Biochemist: The target is a DUF4142 domain-containing protein from Verrucomicrobiota, or possibly one domain of it: MKTQTISRLTSTTLALCGMMMLASHSNAAPKDTLDAADVKFVKTESAAGSAELKLAELGVQKAERADVKAFAEMLVTDHTQANKELNALAVEKGVDVSAVIDPKHAAEFQKLEKAGKADFDKEFLADMISDHKKCVSKFEAAAKDAKNSDVKMWADKMLPSLKAHLAKATELAAK

The starting design is a minibinder of 66 residues: SRREALLRQFRRELARYDNAEYREQLEQLVQEEARRPGDTDADVLQTIRIIFFLYDEEAYREFRDL

In silico complex, binder last:
């Protein structure tokens, strides 16, 4: 019944009133700060982008078909620029991306590095389709729902490129 | 053994990362390689190298020359 009762009543009343005012006022907080969901997006996509660039570079080295190699080269170019932009956004927003890892892309890289010449192109394209379907879905959600306008705008900026990558990988895999 | 020492070094580096579920999944990836019949200590080391190559150049350098 001591200070905790006052704290709980104050927190509940102020949290309800403050959450309604903070929900309205969360748009009045500096737009340069990110909420937890936007931080998670920046961290997650920084790790994914780093791994996807390395996967694309592996594609340039190992692709057997000239059109798959050219696609991998386009991925290197586009993801290099996207990673630079995301890193600049992370620095600007004070998000530390140095401690982020991702087991899915590690497993994909290991599989592709071990793939034989006869299998590499097919497996590479399948991974690019799967990864880009997930990226498009995540970026569409961020473009719609991110609270920070810079995160929202960057996600929207990337969507045409990500959709073009998915479409190209799908086209090449059908051959 | 060399493999045991390698796995201990890997776990020490991995412990610096935030996501416990991801750390467990990465350890499972290395453990699956370590249990694969015919795989050598060099194969396990290469799996560890891939993990850090993708995300952490400083950690990668600690395994590169082993």
């Amino acid at each position: 019944m001591k200070t905790q009762t006052i704290s709980r009543l104050t927190s509940t009343t102020l949290a309800l009133c403050g959450m309604m005012m903070l929900a309205s006022h969360s748009n009045a907080a500096p737009k340069d700060t990110l909420d937890a969901a936007d931080v998670k997006f920046v961290k997650t996509e920084s790790a994914a982008g780093s791994a996807e660039l390395k996967l694309a570079e592996l594609g340039v080295q190992k692709a057997e078909r000239a059109d798959v190699k050219a696609f991998a080269e386009m991925l290197v170019t586009d993801h290099t620029q996207a990673n630079k932009e995301l890193n600049a956004l992370a620095v600007e927003k004070g998000v530390d991306v140095s401690a982020v890892i991702d087991p899915k892309h590690a497993a994909e890289f290991q599989k592709l590095e071990k793939a034989g010449k006869a299998d590499f192109d097919k497996e590479f394209l399948a991974d690019m389709i799967s990864d880009h379907k997930k990226c498009v879905s995540k970026f569409e959600a961020a473009a719609k729902d991110a609270k920070n306008s810079d995160v929202k705008m960057w996600a929207d900026k990337m969507l045409p490129s990500l959709k073009a990558h998915l479409a190209k990988a799908t086209e090449l895999a059908a051959k | 053994s060399r493999r045991e020492a390698l796995l201990r070094q890997f776990r020490r580096e991995l412990a610096r990362y935030d996501n416990a579920e991801y750390r467990e999944q990465l350890e499972q990836l290395v453990q699956e390689e370590a249990r694969r019949p015919g795989d050598t200590d060099a194969d396990v080391l290469q799996t560890i190298r891939i993990i850090f190559f993708l995300y952490d150049e400083e950690a990668y350098r600690e395994f590169r020359d082993l």

Where does it sit?

Structural biologist: Across a helical stretch of the target from Lys43 to Lys54, a loop from Ser98 to Pro103, and the following helix from His105 to Lys114. The binder meets them mainly with its second and third helices. Every structure and effect here comes from a computed prediction, and none is confirmed by experiment.

Biochemist: Call the best design so far the parent, with each substitution made in that binder. What does glutamine 25 to valine do?

Structural biologist: The mutant is predicted to bind far worse. Gln25, in helix 2, rests against the target's Pro103, and with valine there is no reliable placement of the binder. Valine is shorter and suits helices less well, either of which might matter.

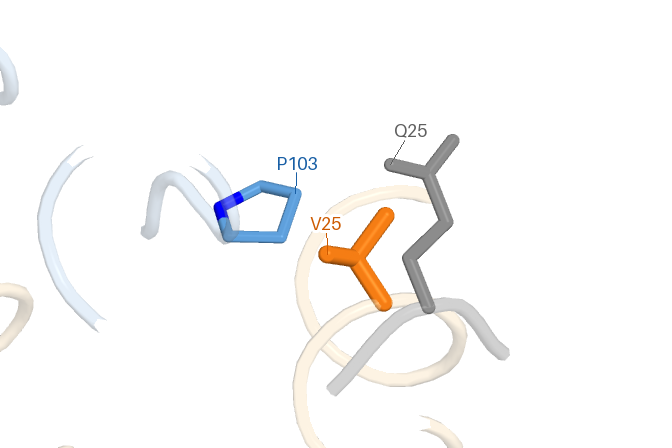
Glutamine 25 to valine is overlaid on the parent's pose near target Pro103, with the old side chain gray, the new one orange and the target blue. These views use one predicted model apiece and draw its polar contacts as dashes; some don't hold up in repeat predictions, and the text doesn't count them.

Biochemist: And aspartate 18 to leucine?

Structural biologist: It is a poorer predicted binder. Asp18 lies in a loop and only grazes the target's Lys43 and Ala99, while the mutant's pose is uncertain. A negative charge may suit the neighborhood of that lysine better than a hydrocarbon does.

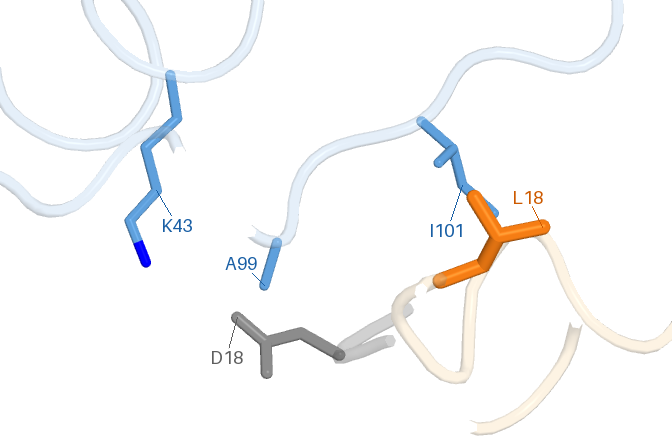
Aspartate 18 to leucine is overlaid on the parent's pose beside target Lys43, Ala99 and Ile101.

Biochemist: What about tyrosine 22 to phenylalanine?

Structural biologist: That is predicted to bind much worse. Tyr22, in helix 2, lies against the target's Asp102 and Pro103, and the mutant finds no dependable pose. Only the hydroxyl is removed, so the ring's polar tip may matter, though no hydrogen bond to the target explains the loss.

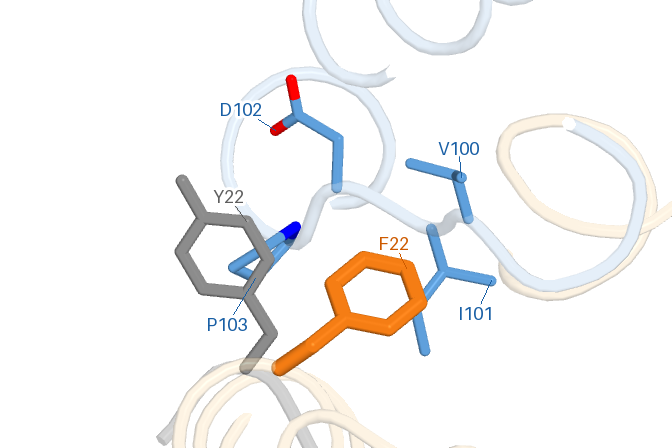
Tyrosine 22 to phenylalanine is set on the parent's pose along target Val100 to Pro103.

Biochemist: How does arginine 36 to histidine fare?

Structural biologist: It is a far poorer predicted binder. Arg36 sits in a loop near the target's Lys114, positive beside positive. A mostly neutral histidine should ease that repulsion, yet the pose becomes uncertain. The contacts don't account for this.

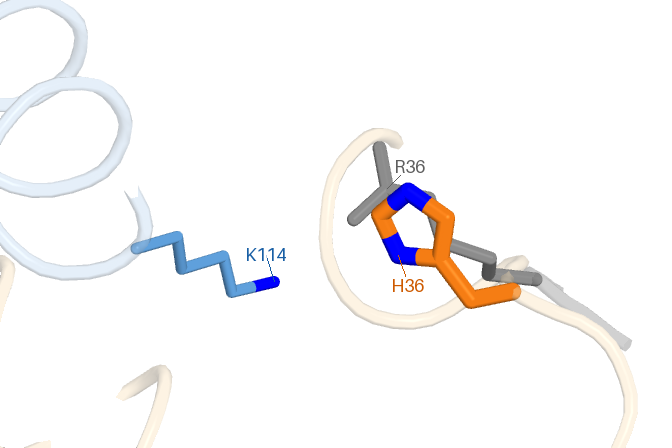
Arginine 36 to histidine is overlaid on the parent's pose next to target Lys114.

Biochemist: Leucine 14 to tyrosine?

Structural biologist: The mutant is predicted to bind far worse. Leu14, in helix 1, has no consistent contact with the target, and the tyrosine version cannot be placed with confidence. Perhaps the larger ring disturbs the binder's own packing.

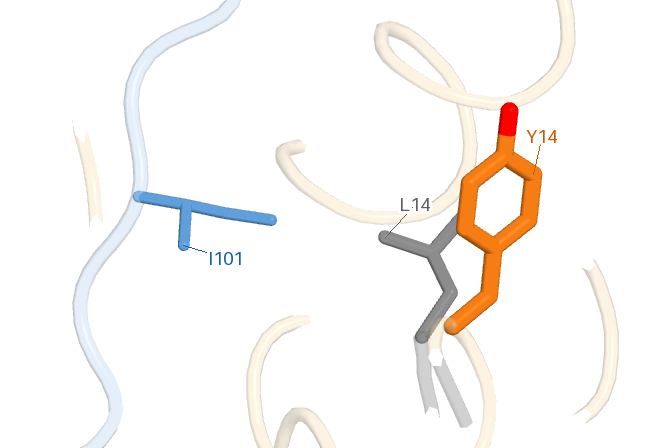
Leucine 14 to tyrosine is set on the parent's pose near target Ile101.

Biochemist: What happens with tyrosine 55 to glutamine?

Structural biologist: It makes a much poorer predicted binder. From helix 3, Tyr55 nestles against the target's Ala47, Ala51, Ile101 and Asp102, and hydrogen bonds to the Asp102 backbone. With glutamine the pose is unreliable. This flexible side chain may give up the ring's packing without holding its amide where it could compensate.

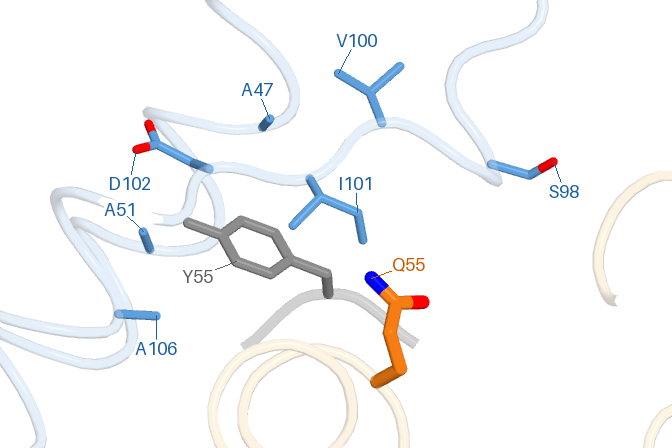
Tyrosine 55 to glutamine is shown among target residues including Ala47, Ala51, Ile101 and Asp102.

Biochemist: And tyrosine 17 to leucine?

Structural biologist: It is predicted to bind far worse. Tyr17 reaches from a binder loop onto Ala99 and Ile101 of the target's loop. Leucine leaves the placement in doubt, which suggests that being hydrophobic is not enough here.

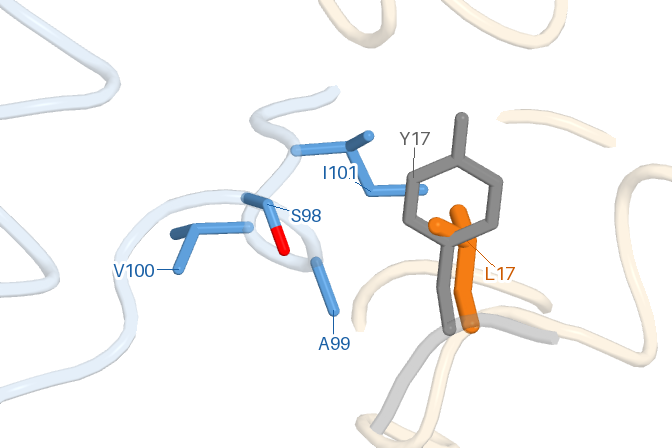
Tyrosine 17 to leucine is overlaid on the parent's pose along target Ser98 to Ile101.

Biochemist: Tyrosine 17 to valine?

Structural biologist: Also a far poorer predicted binder, with no trustworthy pose. Valine is probably too small to cover the target's Ala99 and Ile101 as the flat ring does.

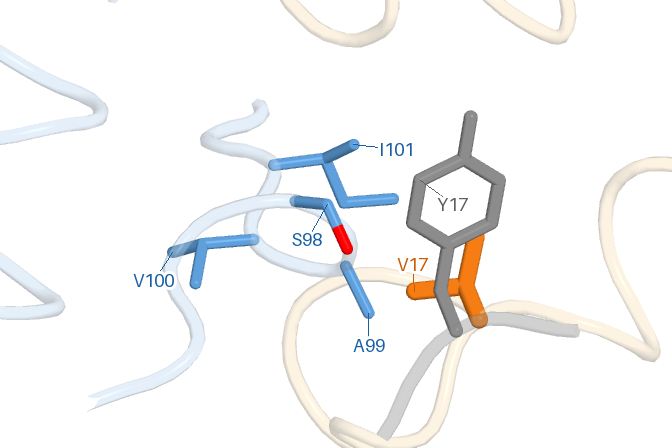
Tyrosine 17 to valine is set on the parent's pose beside target Ser98 to Ile101.

Biochemist: And tyrosine 17 to tryptophan?

Structural biologist: This too is predicted to bind much worse. Tryptophan offers the same target loop an aromatic face, but no clear pose emerges. Taking these mutants together, I infer that the position favors tyrosine's particular shape, its hydroxyl, or both.

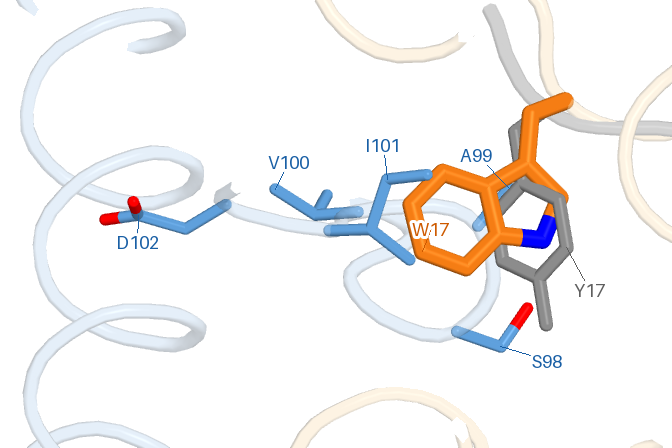
Tyrosine 17 to tryptophan is overlaid on the parent's pose along target Ser98 to Asp102.

Biochemist: What does arginine 36 to tyrosine give?

Structural biologist: A far poorer predicted binder. Like histidine, tyrosine removes the positive charge near the target's Lys114 and leaves the pose unresolved. Arginine may serve the binder's own loop, or rings may fit badly there.

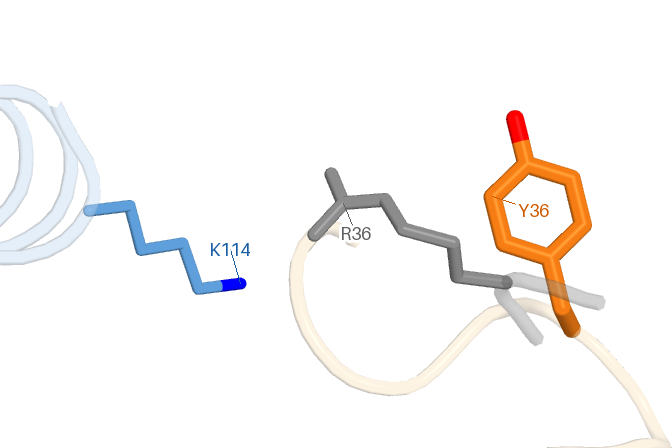
Arginine 36 to tyrosine is set on the parent's pose near target Lys114.

Biochemist: How about aspartate 39 to alanine?

Structural biologist: It is predicted to bind far better, and becomes the parent. Neither side chain at this loop position makes steady contact with the target. The gains come elsewhere: binder Leu26 now meets target Asp102, binder Phe52 meets target Ile101, and binder Leu54 meets target His105. Removing the charge may let the loop and neighboring helices settle differently, but that is an inference.

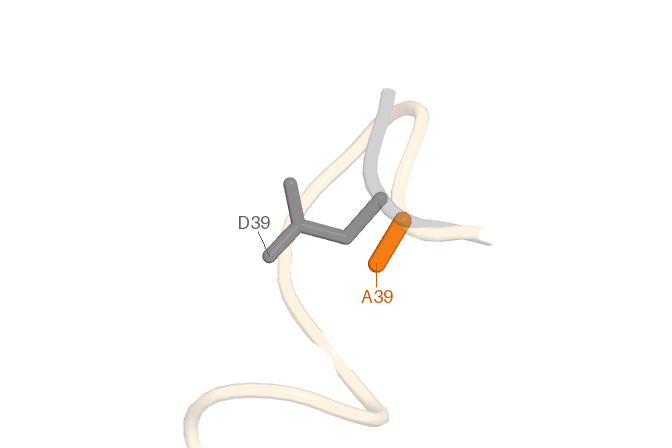
Aspartate 39 to alanine is shown with no target residue near enough to draw.

Biochemist: With Ala39 carried forward, what does leucine 29 to valine do?

Structural biologist: The mutant is predicted to bind far worse. Leu29, in helix 2, leans on the target's Ala106 and Ala107, while the valine version has no convincing pose. Alanines project very little, so leucine's reach may be needed to meet them.

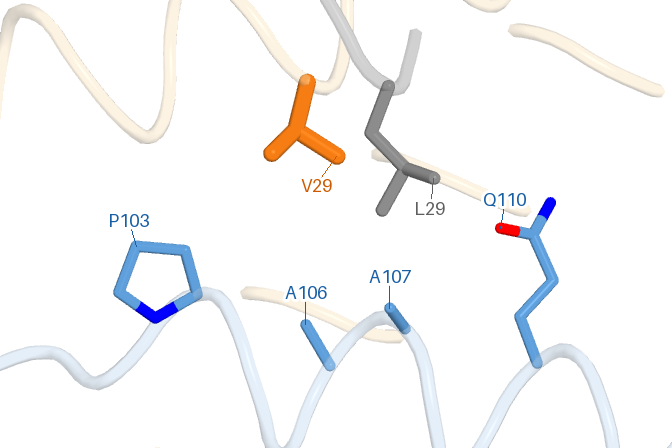
Leucine 29 to valine is shown with target Pro103, Ala106, Ala107 and Gln110.

Biochemist: And leucine 26 to valine?

Structural biologist: It is a much poorer predicted binder. Leu26, also in helix 2, spans the target's Ile101, Asp102 and Pro103. Valine keeps only Ile101, and the binder shifts. Its Tyr17 leaves target Ala99 and Ile101 to lie against Ser98 and hydrogen bond to that backbone. Its Asn19 picks up target Ala99, and its Tyr22 loses target Asp102. Leucine's length seems to keep the binder aligned along this loop.

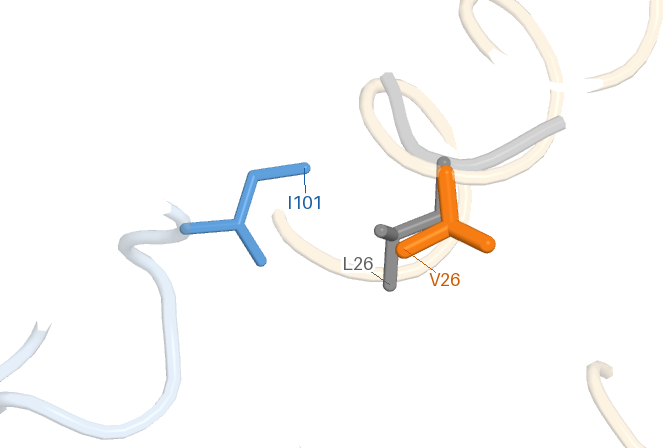
Leucine 26 to valine is shown by target Ile101, with the parent overlaid on the mutant's pose.

Biochemist: What about leucine 14 to tyrosine in this parent?

Structural biologist: Again it is predicted to bind far worse. Leu14 now brushes the target's Ile101, and tyrosine once more makes the placement unreliable. The same result in both backgrounds fits the idea that the ring lacks room.

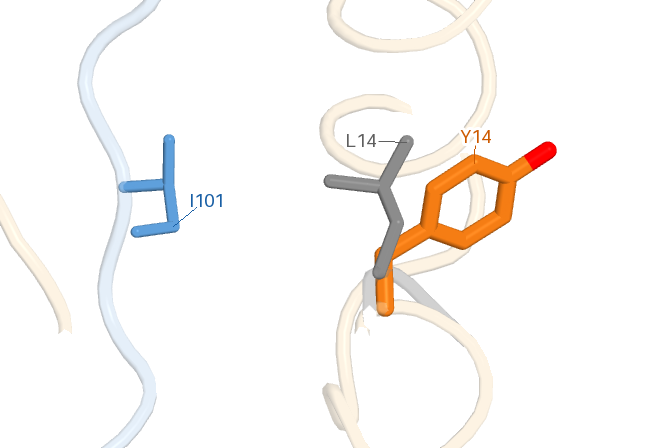
Leucine 14 to tyrosine is shown beside target Ile101.

Biochemist: Aspartate 18 to glutamine?

Structural biologist: That is a poorer predicted binder. In this parent Asp18 forms a salt bridge with the target's Lys43, whereas glutamine only skims the target's Ala99. Since both greasy leucine and polar glutamine fall short, the negative charge is probably what counts.

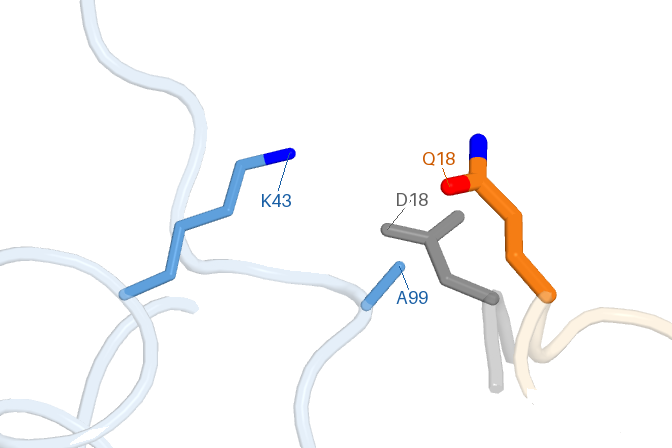
Aspartate 18 to glutamine is shown with target Lys43 and Ala99.

Biochemist: How does aspartate 56 to tyrosine fare?

Structural biologist: It is predicted to bind much worse. Asp56, in the loop after helix 3, has no lasting target contact, yet the mutant lacks a reliable pose. Aspartate often stabilizes turns between helices, so the cause may lie within the binder.

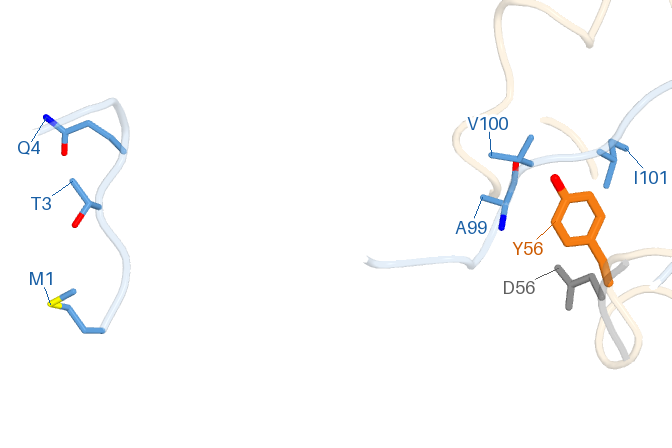
Aspartate 56 to tyrosine is shown with target Met1, Thr3, Gln4 and Ala99 to Ile101.

Biochemist: And glutamate 57 to isoleucine?

Structural biologist: A far poorer predicted binder. Glu57, in helix 4, makes no regular contact with the target either, and isoleucine leaves the pose doubtful. The contacts offer no explanation, though a branched hydrophobic residue might unsettle the start of that helix.

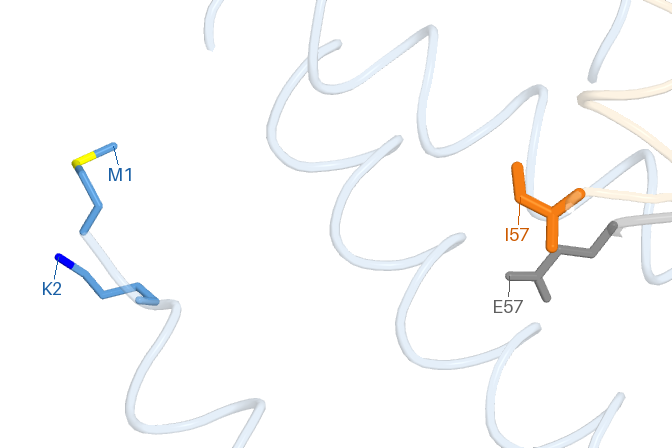
Glutamate 57 to isoleucine is shown near target Met1 and Lys2.

Biochemist: What does tyrosine 55 to asparagine do?

Structural biologist: It is predicted to bind better, and becomes the parent. Asn55 stays against the target's Ala47 and Ile101, keeps the hydrogen bond to the Asp102 backbone, and adds one to the Ala47 backbone. It gives up tyrosine's packing against Ala51 and Asp102, along with a further hydrogen bond to Asp102. Elsewhere, binder Tyr17 gains target Val100, while binder Tyr22 and Leu26 lose target Asp102.

The short amide may fit between those backbone segments in a way glutamine's longer one does not. Glutamine appears only in the parent with Asp39, however, so the comparison is imperfect.

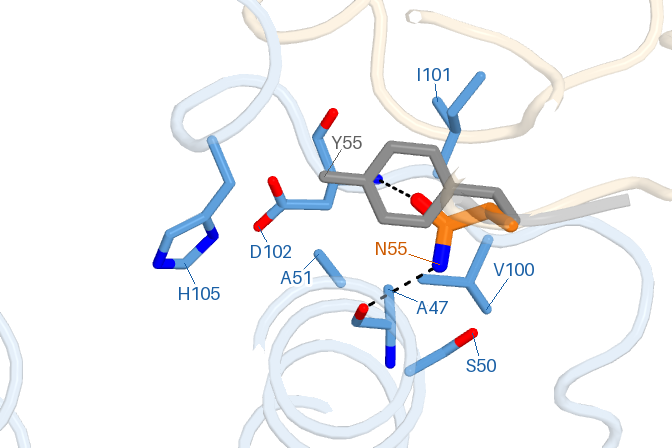
Tyrosine 55 to asparagine is shown among target residues including Ala47, Ala51, Ile101 and Asp102.

Biochemist: Which design ranks highest overall?

Structural biologist: The one combining aspartate 39 to alanine with tyrosine 55 to asparagine, a far better predicted binder than the start: SRREALLRQFRRELARYDNAEYREQLEQLVQEEARRPGATDADVLQTIRIIFFLNDEEAYREFRDL

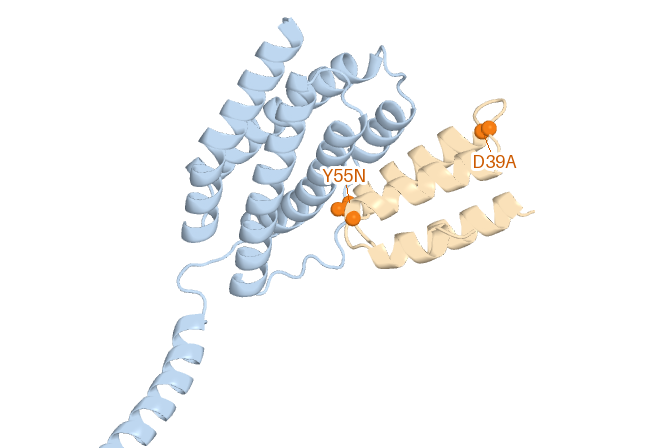
The whole final complex is shown with the target pale blue, the binder pale orange and the side chains that differ from the start as orange spheres.

Biochemist: So what does this target want from a binder?

Structural biologist: The predictions favor close coverage of the target loop from Ala99 to Pro103, using binder tyrosines at 17 and 22, glutamine at 25 and leucine at 26. They favor a negative charge at binder position 18 facing target Lys43, and a short amide at binder position 55 linking the target's Ala47 and Asp102 backbones.

Binder helix 3 supplies a hydrophobic face, with Ile50, Phe53 and Leu54 around target Phe109, and Phe52 on target Ile101. Its polar Gln46 and Thr47 hydrogen bond to target Glu113 and Gln110, respectively. No mutant tests these positions, so their roles rest on modelled contacts alone.

The predictions disfavor shortening binder Leu26 or Leu29 to valine, even though Leu29 is not among the final design's main contacts. They also disfavor tyrosine at binder positions 14, 36 or 56, histidine at 36 and isoleucine at 57, and they prefer alanine to aspartate at 39. Positions with little direct contact can weigh heavily on predicted binding.